The target is the SET domain of histone-lysine N-methyltransferase set1 from Dictyostelium discoideum.

Target sequence: KRIKFERSDIHDWGLFAMETISAKDMVIEYIGEVIRQKVADEREKRYVKKGIGSSYLFRVDDDTIIDATFKGNLARFINHCCDPNCIAKVLTIGNQKKIIIYAKRDINIGEEITYDYK

Starting minibinder sequence: QSKLERAVKKAKKDPDGARELIKLYNPNMDEEFVEILTDGLYAAIKKFSEEELLDIVNDFIKKGMSIVGLVGALQTLAEQR

The predicted pose of the binder on its target:
């Protein structure tokens, strides 16, 4: 409800704000399968070699990756921008690391949600 | 008529058509991934007319989106309905 997946005028499809989102608010968690580096390397080779084309892998740290390719949420569709309105941060909750997308600044209704993929 | 239009029409009716659409999009895909994507696609497309589905698929192809992206996007759009 806060965000909607739809066609982008500039890029392919993307996520757009359906309401104003205040700076420093959480927008969405980047959800997927938490896997180790070795598993991610094998999956990435299979994805490329076996014709999936692309993969939705987000590096959490040196040995932890979130694979949103098959079991992810809307966050995997957030597009890149060099001057983005959101930032991705790693949070440790209990013994698990999570990727949370936060607003860097106020985001108006209709703006596309973006972050710098670096 | 194009192969894509025929595959879309068949996919609305049975999983074999959905599988054909996946393979048309990427003919060299491993069967393990074909089956996973076929199941997801078939479930999602029931919310769309043939015209809508063809329009969305053509747009994704034109914009170079991956088959995983296509299936995920259709599932998301179906959920938003």
């Amino acid at each position: 409800k806060r965000i909607k997946f739809e066609r982008s005028d500039i890029h392919d499809w993307g996520l757009f704000a359906m309401e104003t989102i205040s700076a420093k608010d959480m927008v969405i968690e980047y959800i997927g399968e938490v896997i180790r580096q070795k598993v991610a390397d094998e999956r990435e080779k299979r994805y490329v070699k076996k014709g999936i084309g692309s993969s939705y892998l987000f590096r959490v740290d040196d040995d932890t990756i979130i694979d949103a390719t098959f079991k992810g949420n809307l966050a995997r569709f957030i597009n890149h921008c060099c001057d983005p309105n959101c930032i991705a941060k790693v949070l440790t909750i209990g013994n698990q690391k999570k990727i949370i997308i936060y607003a860097k600044r106020d985001i108006n209704i209709g703006e596309e949600i973006t972050y710098d993929y670096k | 008529q194009s192969k894509l239009e025929r595959a879309v029409k068949k996919a609305k009716k049975d999983p074999d058509g959905a599988r054909e659409l996946i393979k048309l999009y990427n003919p060299n895909m491993d069967e393990e991934f074909v089956e996973i994507l076929t199941d997801g696609l078939y479930a999602a497309i029931k919310k769309f007319s043939e015209e809508e589905l063809l329009d969305i698929v053509n747009d994704f192809i034109k914009k170079g989106m991956s088959i995983v992206g296509l299936v995920g996007a259709l599932q998301t759009l179906a959920e938003q309905r």

Every structure and outcome here is a computed prediction, not a laboratory measurement.

Are the binder replacements Phe33Tyr and Phe60His together predicted to strengthen or weaken binding? To weaken it. In the starting design, Phe33 in helix 3 lies against the target's Arg46, Tyr47, Lys50, Ile52 and Phe70, while Phe60 in helix 4 rests on target Trp13. Both replacements make a ring more polar, but the new complex cannot be modelled reliably and neither can be singled out. The starting design remains the parent, the best so far.

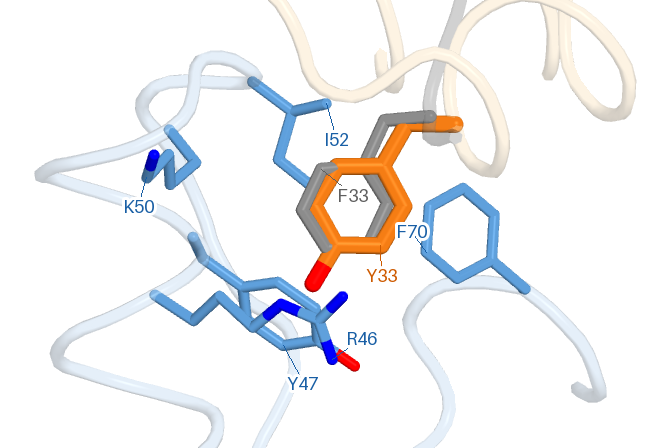
Phe33Tyr beside target Arg46, Lys50, Ile52 and Phe70, with the old side chain gray, the new one orange and target residues blue. Here and below, any dashes link polar atoms that lie close in one sampled model; a bond that most other predictions lack is treated as absent in the text.

Is there any binding penalty from Asn26Ser with Asp55Lys? Yes, a penalty is predicted, and the parent stays. The binder's loop residue Asn26 hydrogen-bonds to the backbone of target Gly51, and its Asp55 in helix 4 forms a salt bridge with target Arg7. Serine may be too short, and lysine could repel the arginine, but no dependable structure emerges to check either idea.

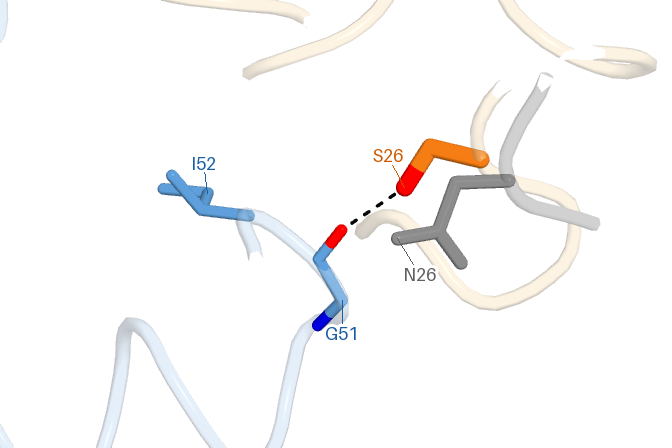
Asn26Ser near target Gly51 and Ile52.

How does Gln80Phe compare with the parent in predicted affinity? It falls short and is dropped. Gln80, in binder helix 5, lies against target Lys4 and Phe5 and hydrogen-bonds to the Phe5 backbone. The new binding mode is uncertain, but a phenyl ring cannot make that bond, which suggests that this target strand prefers a polar partner.

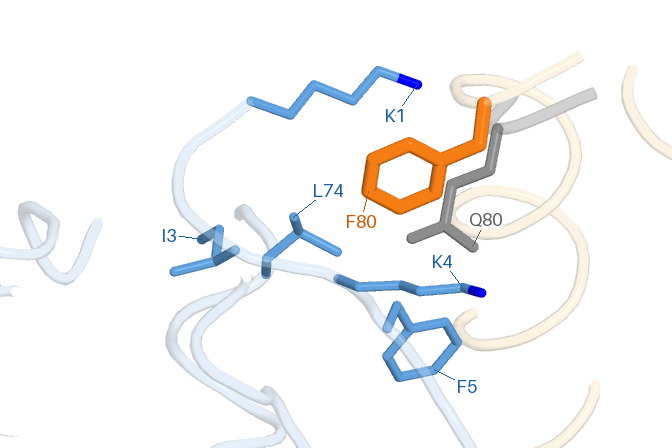
Gln80Phe near target Lys4, Phe5 and Leu74.

What does Gly72Phe do to the binder's predicted affinity? It raises it. The glycine in helix 5 only grazes target Arg76 and Phe77, whereas the new ring packs against both and against the target's own Gly72. Filling vacant space beside an arginine and an aromatic ring probably outweighs the contact lost between binder Phe33 and target Tyr47. This design becomes the parent.

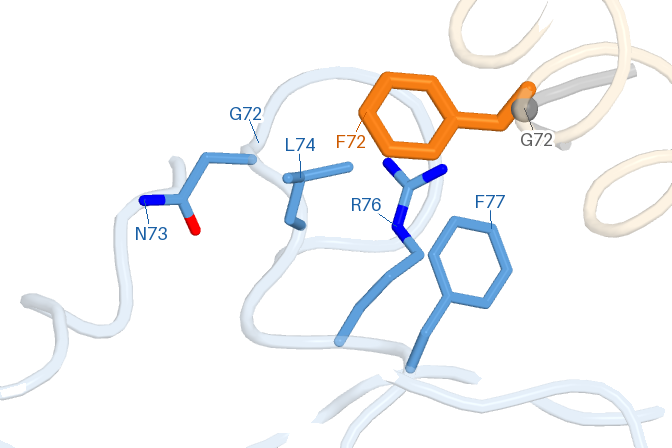
Gly72Phe beside target Gly72, Arg76 and Phe77.

How does Phe60Ala change affinity for the target? The prediction is a large drop, so Phe60 stays. Its ring covers target Trp13, a job that alanine's methyl group is presumably too small to do. No trustworthy complex is obtained, but this lone replacement shows that the position matters.

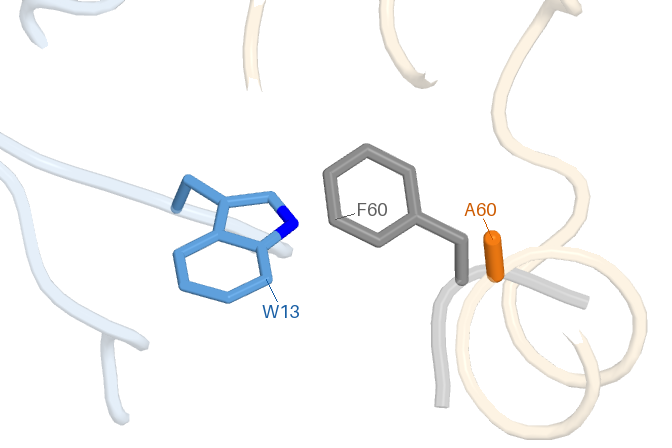
Phe60Ala beside target Trp13.

If the binder carried Ile67Val, would binding get stronger? No, predicted binding stays about the same, and the parent is kept. Neither side chain at this helix 5 position touches the target consistently, so losing a carbon plausibly costs little. Elsewhere, binder Asp30 trades a backbone hydrogen bond with target Lys50 for a salt bridge with target Arg46.

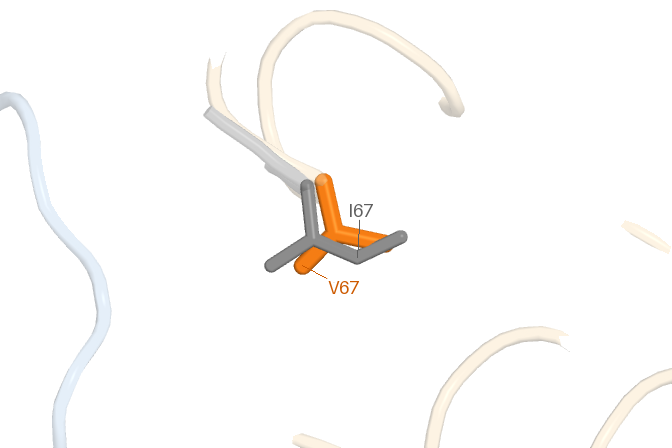
Ile67Val, with no target residue close enough to draw.

Is Phe60Tyr with Ala73Arg predicted to strengthen or weaken binding? To weaken it greatly, and both are discarded. In the parent, Phe60 meets target Trp13, and Ala73 in helix 5 meets target Phe5. A long, charged arginine may fit poorly against that ring, but the added hydroxyl at position 60 could also hurt, and the modelled complex is too uncertain to decide.

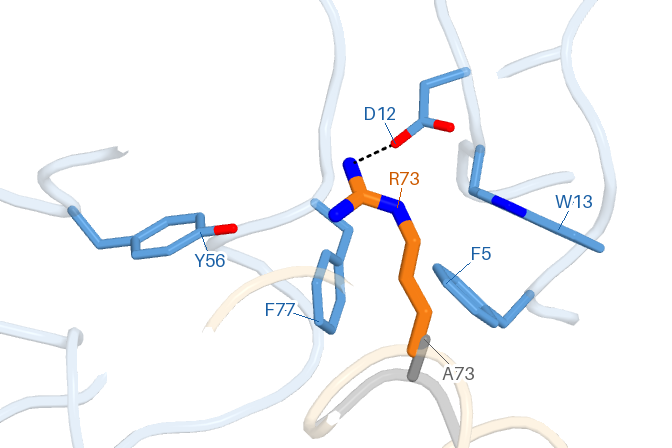
Ala73Arg near target Phe5, Trp13 and Phe77.

Does Asn28Lys with Ala73Gly carry a binding penalty? No, it brings a predicted bonus, and both pass to the new parent. Lys28, in a binder loop, only brushes target Lys50 and Gly51, much as the asparagine brushed Lys50. Gly73 gives up alanine's packing on target Phe5 and merely skims Phe5 and Phe77.

The gains lie elsewhere: binder Phe60 reaches target Phe5, while binder Lys63 and Ser66 hydrogen-bond to the target's Ser8 backbone and Tyr56, respectively. Removing a methyl group may let the binder settle differently, though neither replacement is tested alone.

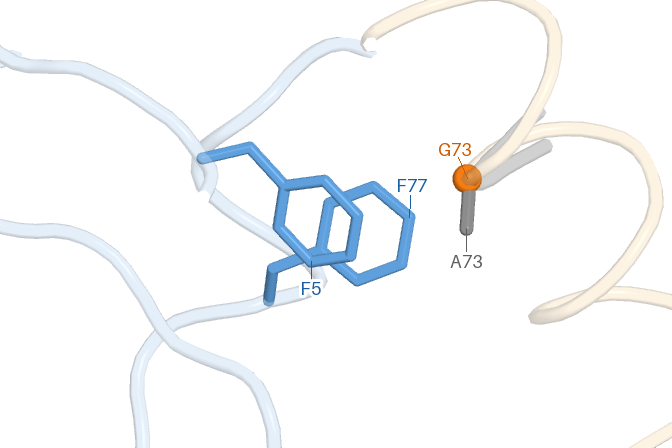
Ala73Gly beside target Phe5 and Phe77.

How does Gly73Val with Thr76Trp compare with the parent in predicted affinity? It falls far short and is dropped. Binder Gly73 sits near target Phe5 and Phe77, and Thr76, a turn further along helix 5, touches target Phe5 and Leu74. Both replacements add bulk to the same helix face, so crowding is plausible, although there is no reliable structure to show it.

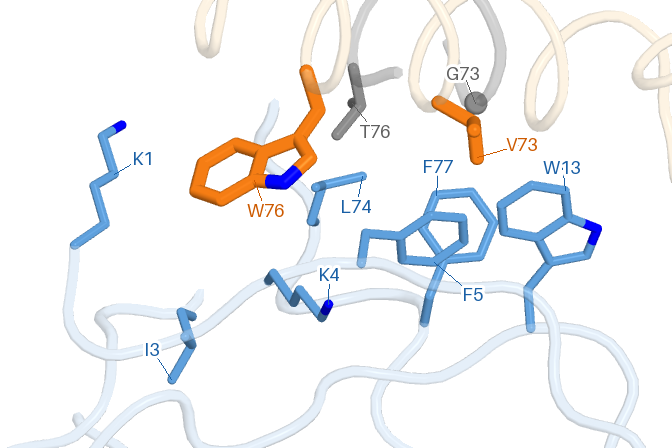
Gly73Val and Thr76Trp near target Phe5, Leu74 and Phe77.

What does Gly73Phe alone do to predicted affinity? It lowers it sharply, so glycine stays. Target Phe5 and Phe77 might look like inviting partners for a ring, yet no convincing complex forms in the model. Together with the designs carrying arginine or valine here, this suggests that position 73 has room for only the smallest residues.

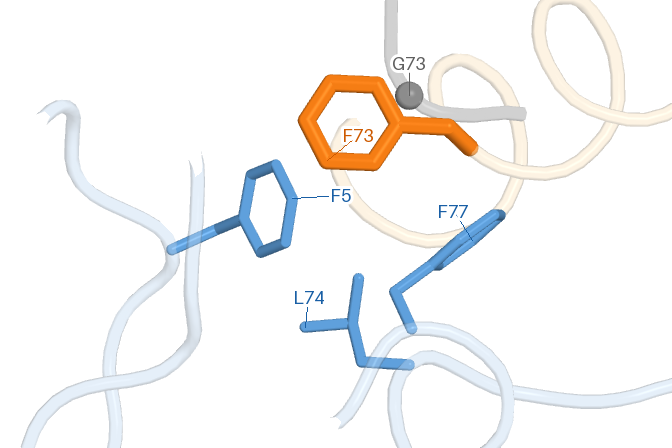
Gly73Phe near target Phe5, Leu74 and Phe77.

How does Phe33Glu change affinity? It is predicted to raise it, and Glu33 is carried forward. The parent's ring lies against target Lys50, Ile52 and Phe70. Glutamate loses Ile52 but still packs on Lys50 and Phe70, and adds salt bridges to target Arg46 and Lys50. This positively charged patch apparently favors an acid over a ring. The nearby binder loop also shifts: Asn26 moves its hydrogen bond from the target's Gly51 backbone to that of Lys50, and Met29 reaches target Phe70.

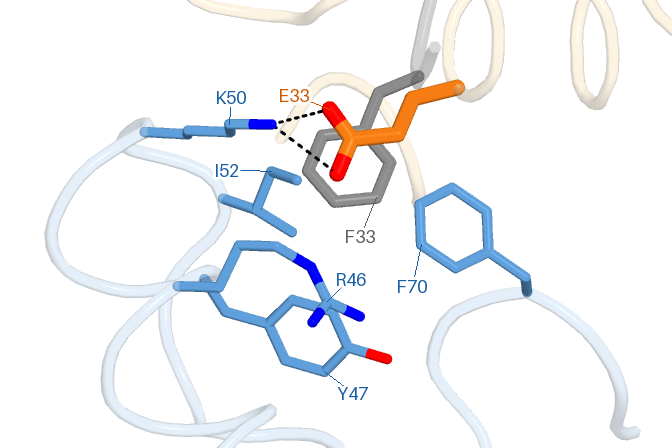
Phe33Glu beside target Arg46, Lys50, Ile52 and Phe70.

If the binder carried Val68Leu, would binding get stronger? No, it is predicted to become much weaker, and valine stays. Val68 in helix 5 nestles against target Tyr56, Thr69 and Phe70, while leucine exchanges Tyr56 for Ile52. Binder Met29 and Leu37 lose target Phe70, and Glu33 loses its bridge to target Arg46. Despite new contacts around target Arg7 and Asp12, the longer side chain seems to unsettle its neighbors.

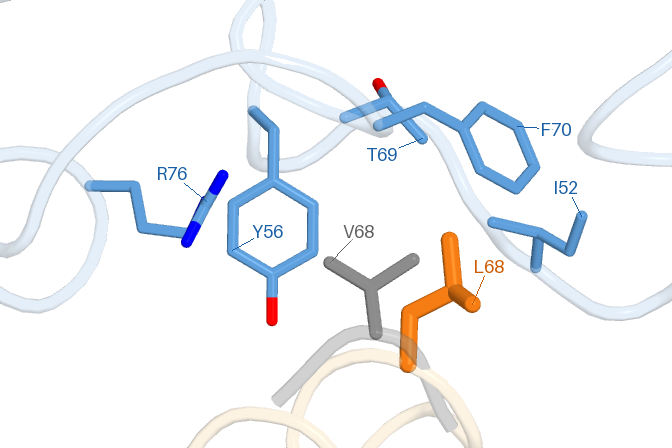
Val68Leu among target Ile52, Tyr56, Thr69 and Phe70.

Is Asp30Ser with Val68Leu predicted to strengthen or weaken binding? To weaken it greatly, leaving the parent unchanged. Serine in the binder loop gives up aspartate's salt bridge to target Lys50, and Leu68 touches target Ile52 and Phe70 but neither Tyr56 nor Thr69. Binder Leu37 again loses target Phe70. Since leucine alone does comparable harm, the serine need not be responsible.

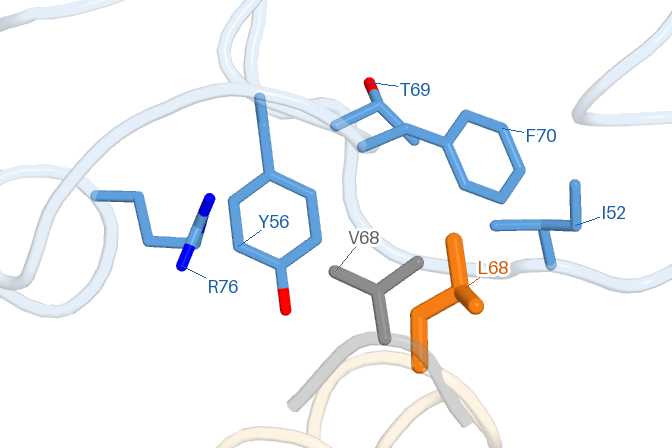
Val68Leu near target Ile52, Tyr56, Thr69 and Phe70.

Is there a binding penalty from Asp30Ser with Met65Lys? Yes, one is predicted, and the pair is dropped. Ser30 again gives up the bridge to target Lys50. In the loop before helix 5, Met65 lies on target Trp13, whereas lysine turns to a salt bridge with target Asp12. Binder Asp59 also loses its hydrogen bond to Trp13. The new charge pair may not repay poorer contact with the tryptophan, though the serine's share is unknown.

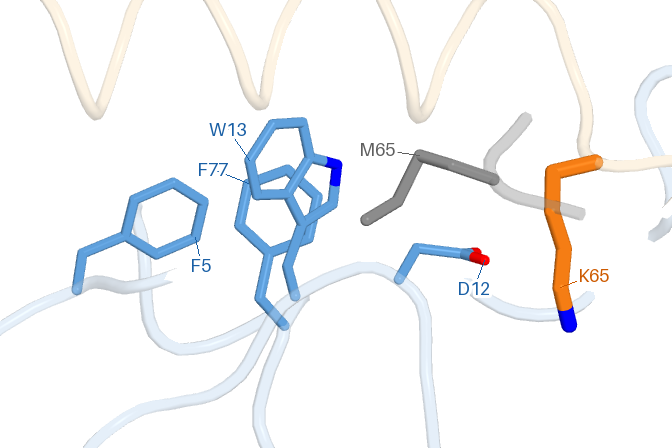
Met65Lys near target Asp12 and Trp13.

How does Phe72Tyr with Thr76Asp compare with the parent in predicted affinity? It falls short, and neither is kept. Tyr72 retains the packing on target Phe70, Arg76 and Phe77 and adds a hydrogen bond to the Phe70 backbone. Asp76 still touches target Phe5 and Leu74, and gains a salt bridge to target Lys1 and a hydrogen bond to the Phe5 backbone. Although binder Gln80 stops packing on Phe5, the contacts do not readily explain the decline. Stripping water from the new polar groups may cost more than their bonds return.

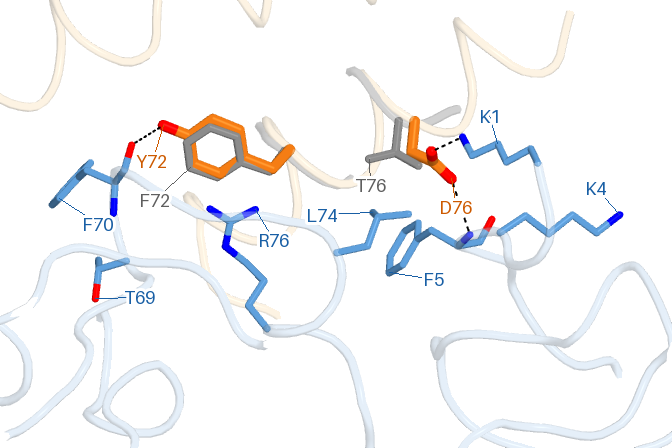
Phe72Tyr and Thr76Asp near target Lys1, Phe5, Phe70, Leu74 and Arg76.

What does Asp30Ser with Gly69Phe do to predicted affinity? It raises it, and both enter the new parent. Ser30 again forgoes the bridge to target Lys50. Gly69 in helix 5 scarcely reaches target Tyr56 and Phe77, but phenylalanine packs among target Phe5, Trp13 and Phe77, while binder Phe60 loses touch with Phe5. Filling this aromatic hollow is the likelier source of the gain, though no design isolates it. Binder Lys28 also gains a hydrogen bond to the backbone of target Lys49, and binder Ile67 now meets target Ile52.

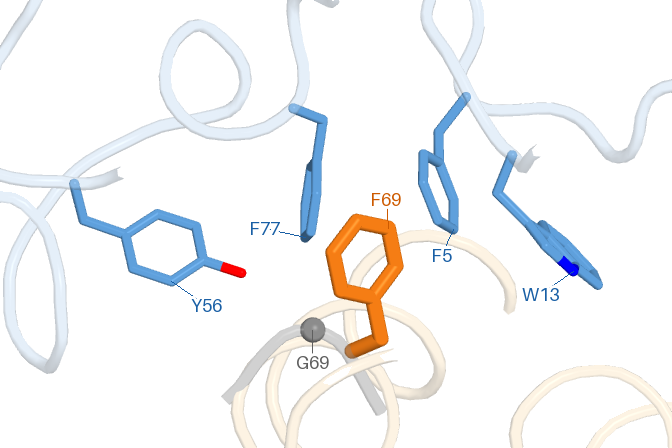
Gly69Phe among target Phe5, Trp13, Tyr56 and Phe77.

How does Lys63Arg change affinity? The prediction leaves it about unchanged, so lysine stays. From helix 4, either side chain hydrogen-bonds to the backbone of target Ser8 and His11, suggesting that both long, positive donors serve this loop. A new salt bridge between binder Asp59 and target Arg7 brings no clear benefit.

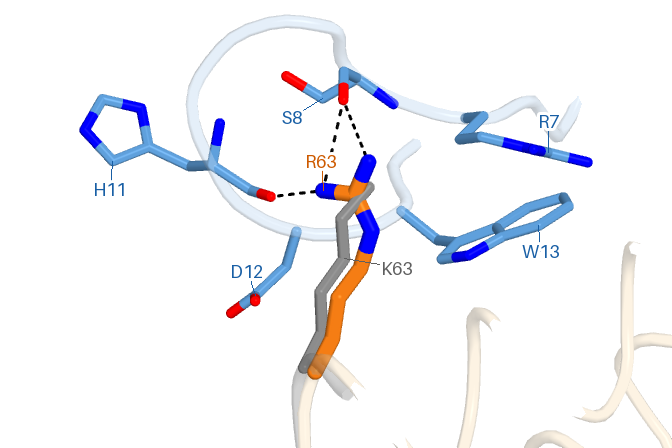
Lys63Arg near target Arg7, Ser8 and His11.

If the binder carried Glu33Phe, would binding get stronger? No, it is predicted to weaken, and glutamate stays. The restored ring adds packing on target Ile52 and Phe70 but gives up the salt bridge to target Lys50. Binder Asn26 returns to the target's Gly51 backbone, and binder Lys28 loses target Lys49 and Lys50. The reversal supports the inference that charge pairing is worth more here than extra nonpolar contact.

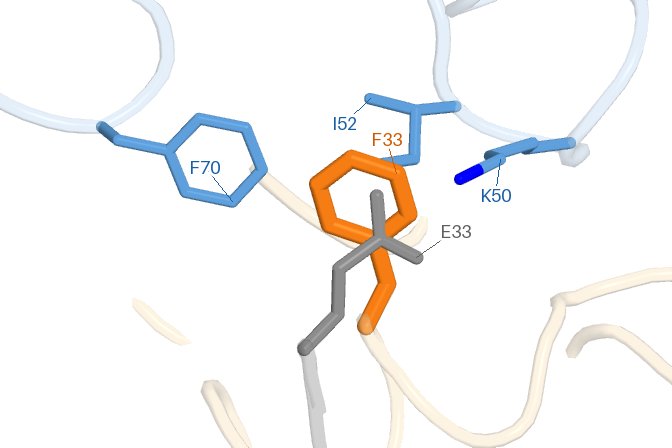
Glu33Phe beside target Lys50, Ile52 and Phe70.

Is Met29Val with Val68Leu predicted to strengthen or weaken binding? To weaken it, so neither is adopted. The shorter Val29 loses methionine's contact with target Phe70. Leu68 keeps valine's contacts with target Tyr56 and Thr69 and adds Ile52 and Phe70, while binder Ile67 loses Ile52. The two effects cannot be separated, but every design with Leu68 fares worse than its parent, whether or not it holds Tyr56, which suggests that valine's shape fits better.

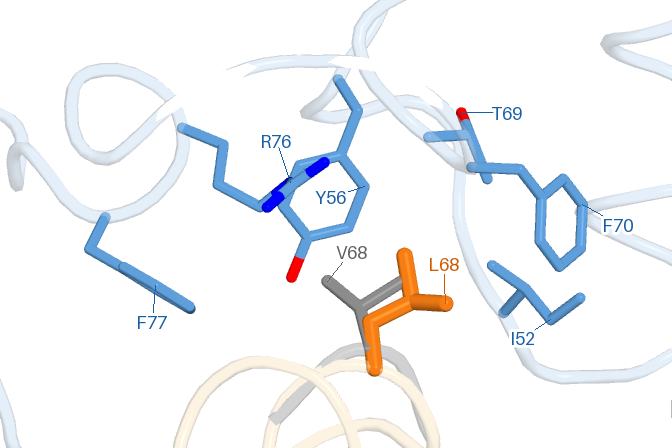
Val68Leu among target Ile52, Tyr56, Thr69 and Phe70.

The best design overall carries Asn28Lys, Asp30Ser, Phe33Glu, Gly69Phe, Gly72Phe and Ala73Gly. It has a confidently modelled interface and is predicted to bind far better than the starting design.

Final sequence: QSKLERAVKKAKKDPDGARELIKLYNPKMSEEEVEILTDGLYAAIKKFSEEELLDIVNDFIKKGMSIVFLVFGLQTLAEQR

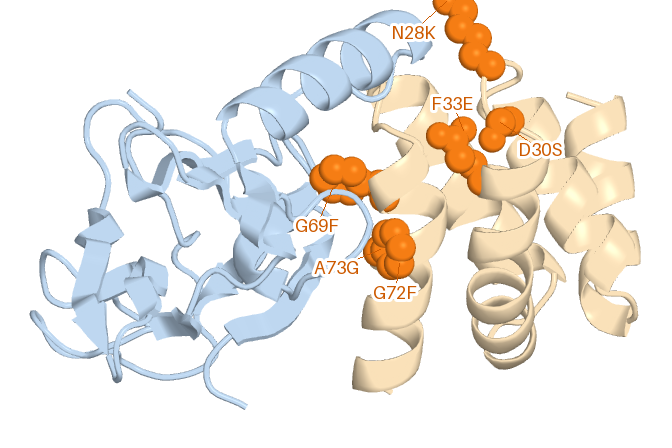
The whole final complex, with the target pale blue, the binder pale orange and side chains that differ from the start as orange spheres.

The predictions favor a binder that covers the target's aromatic surface with nonpolar side chains of well-matched size. That means phenylalanine at 69 among target Phe5, Trp13 and Phe77, phenylalanine at 72 against target Phe70 and Arg76, and Phe60 on target Trp13, supported by binder Ile56, Met65 and Leu77. Beside these, they favor a tiny residue at 73, valine at 68 and threonine at 76, with binder Met29 and Leu37 on target Phe70.

Around this core, they favor an acid at 33 facing target Lys50, lysine or arginine at 63 for the target's Ser8 and His11 backbone, and glutamine at 80 for the target's Phe5 backbone. The best design also keeps Asp55 paired with target Arg7, and Asn26 and Lys28 bonded to the target's backbone at Lys50 and Lys49.

They disfavor bulk at 73, leucine at 68, alanine at 60 and phenylalanine at 33 or 80. More tentatively, since these replacements come only in pairs, they also disfavor making positions 60, 65, 72 or 76 more polar, even where a new hydrogen bond or salt bridge appears.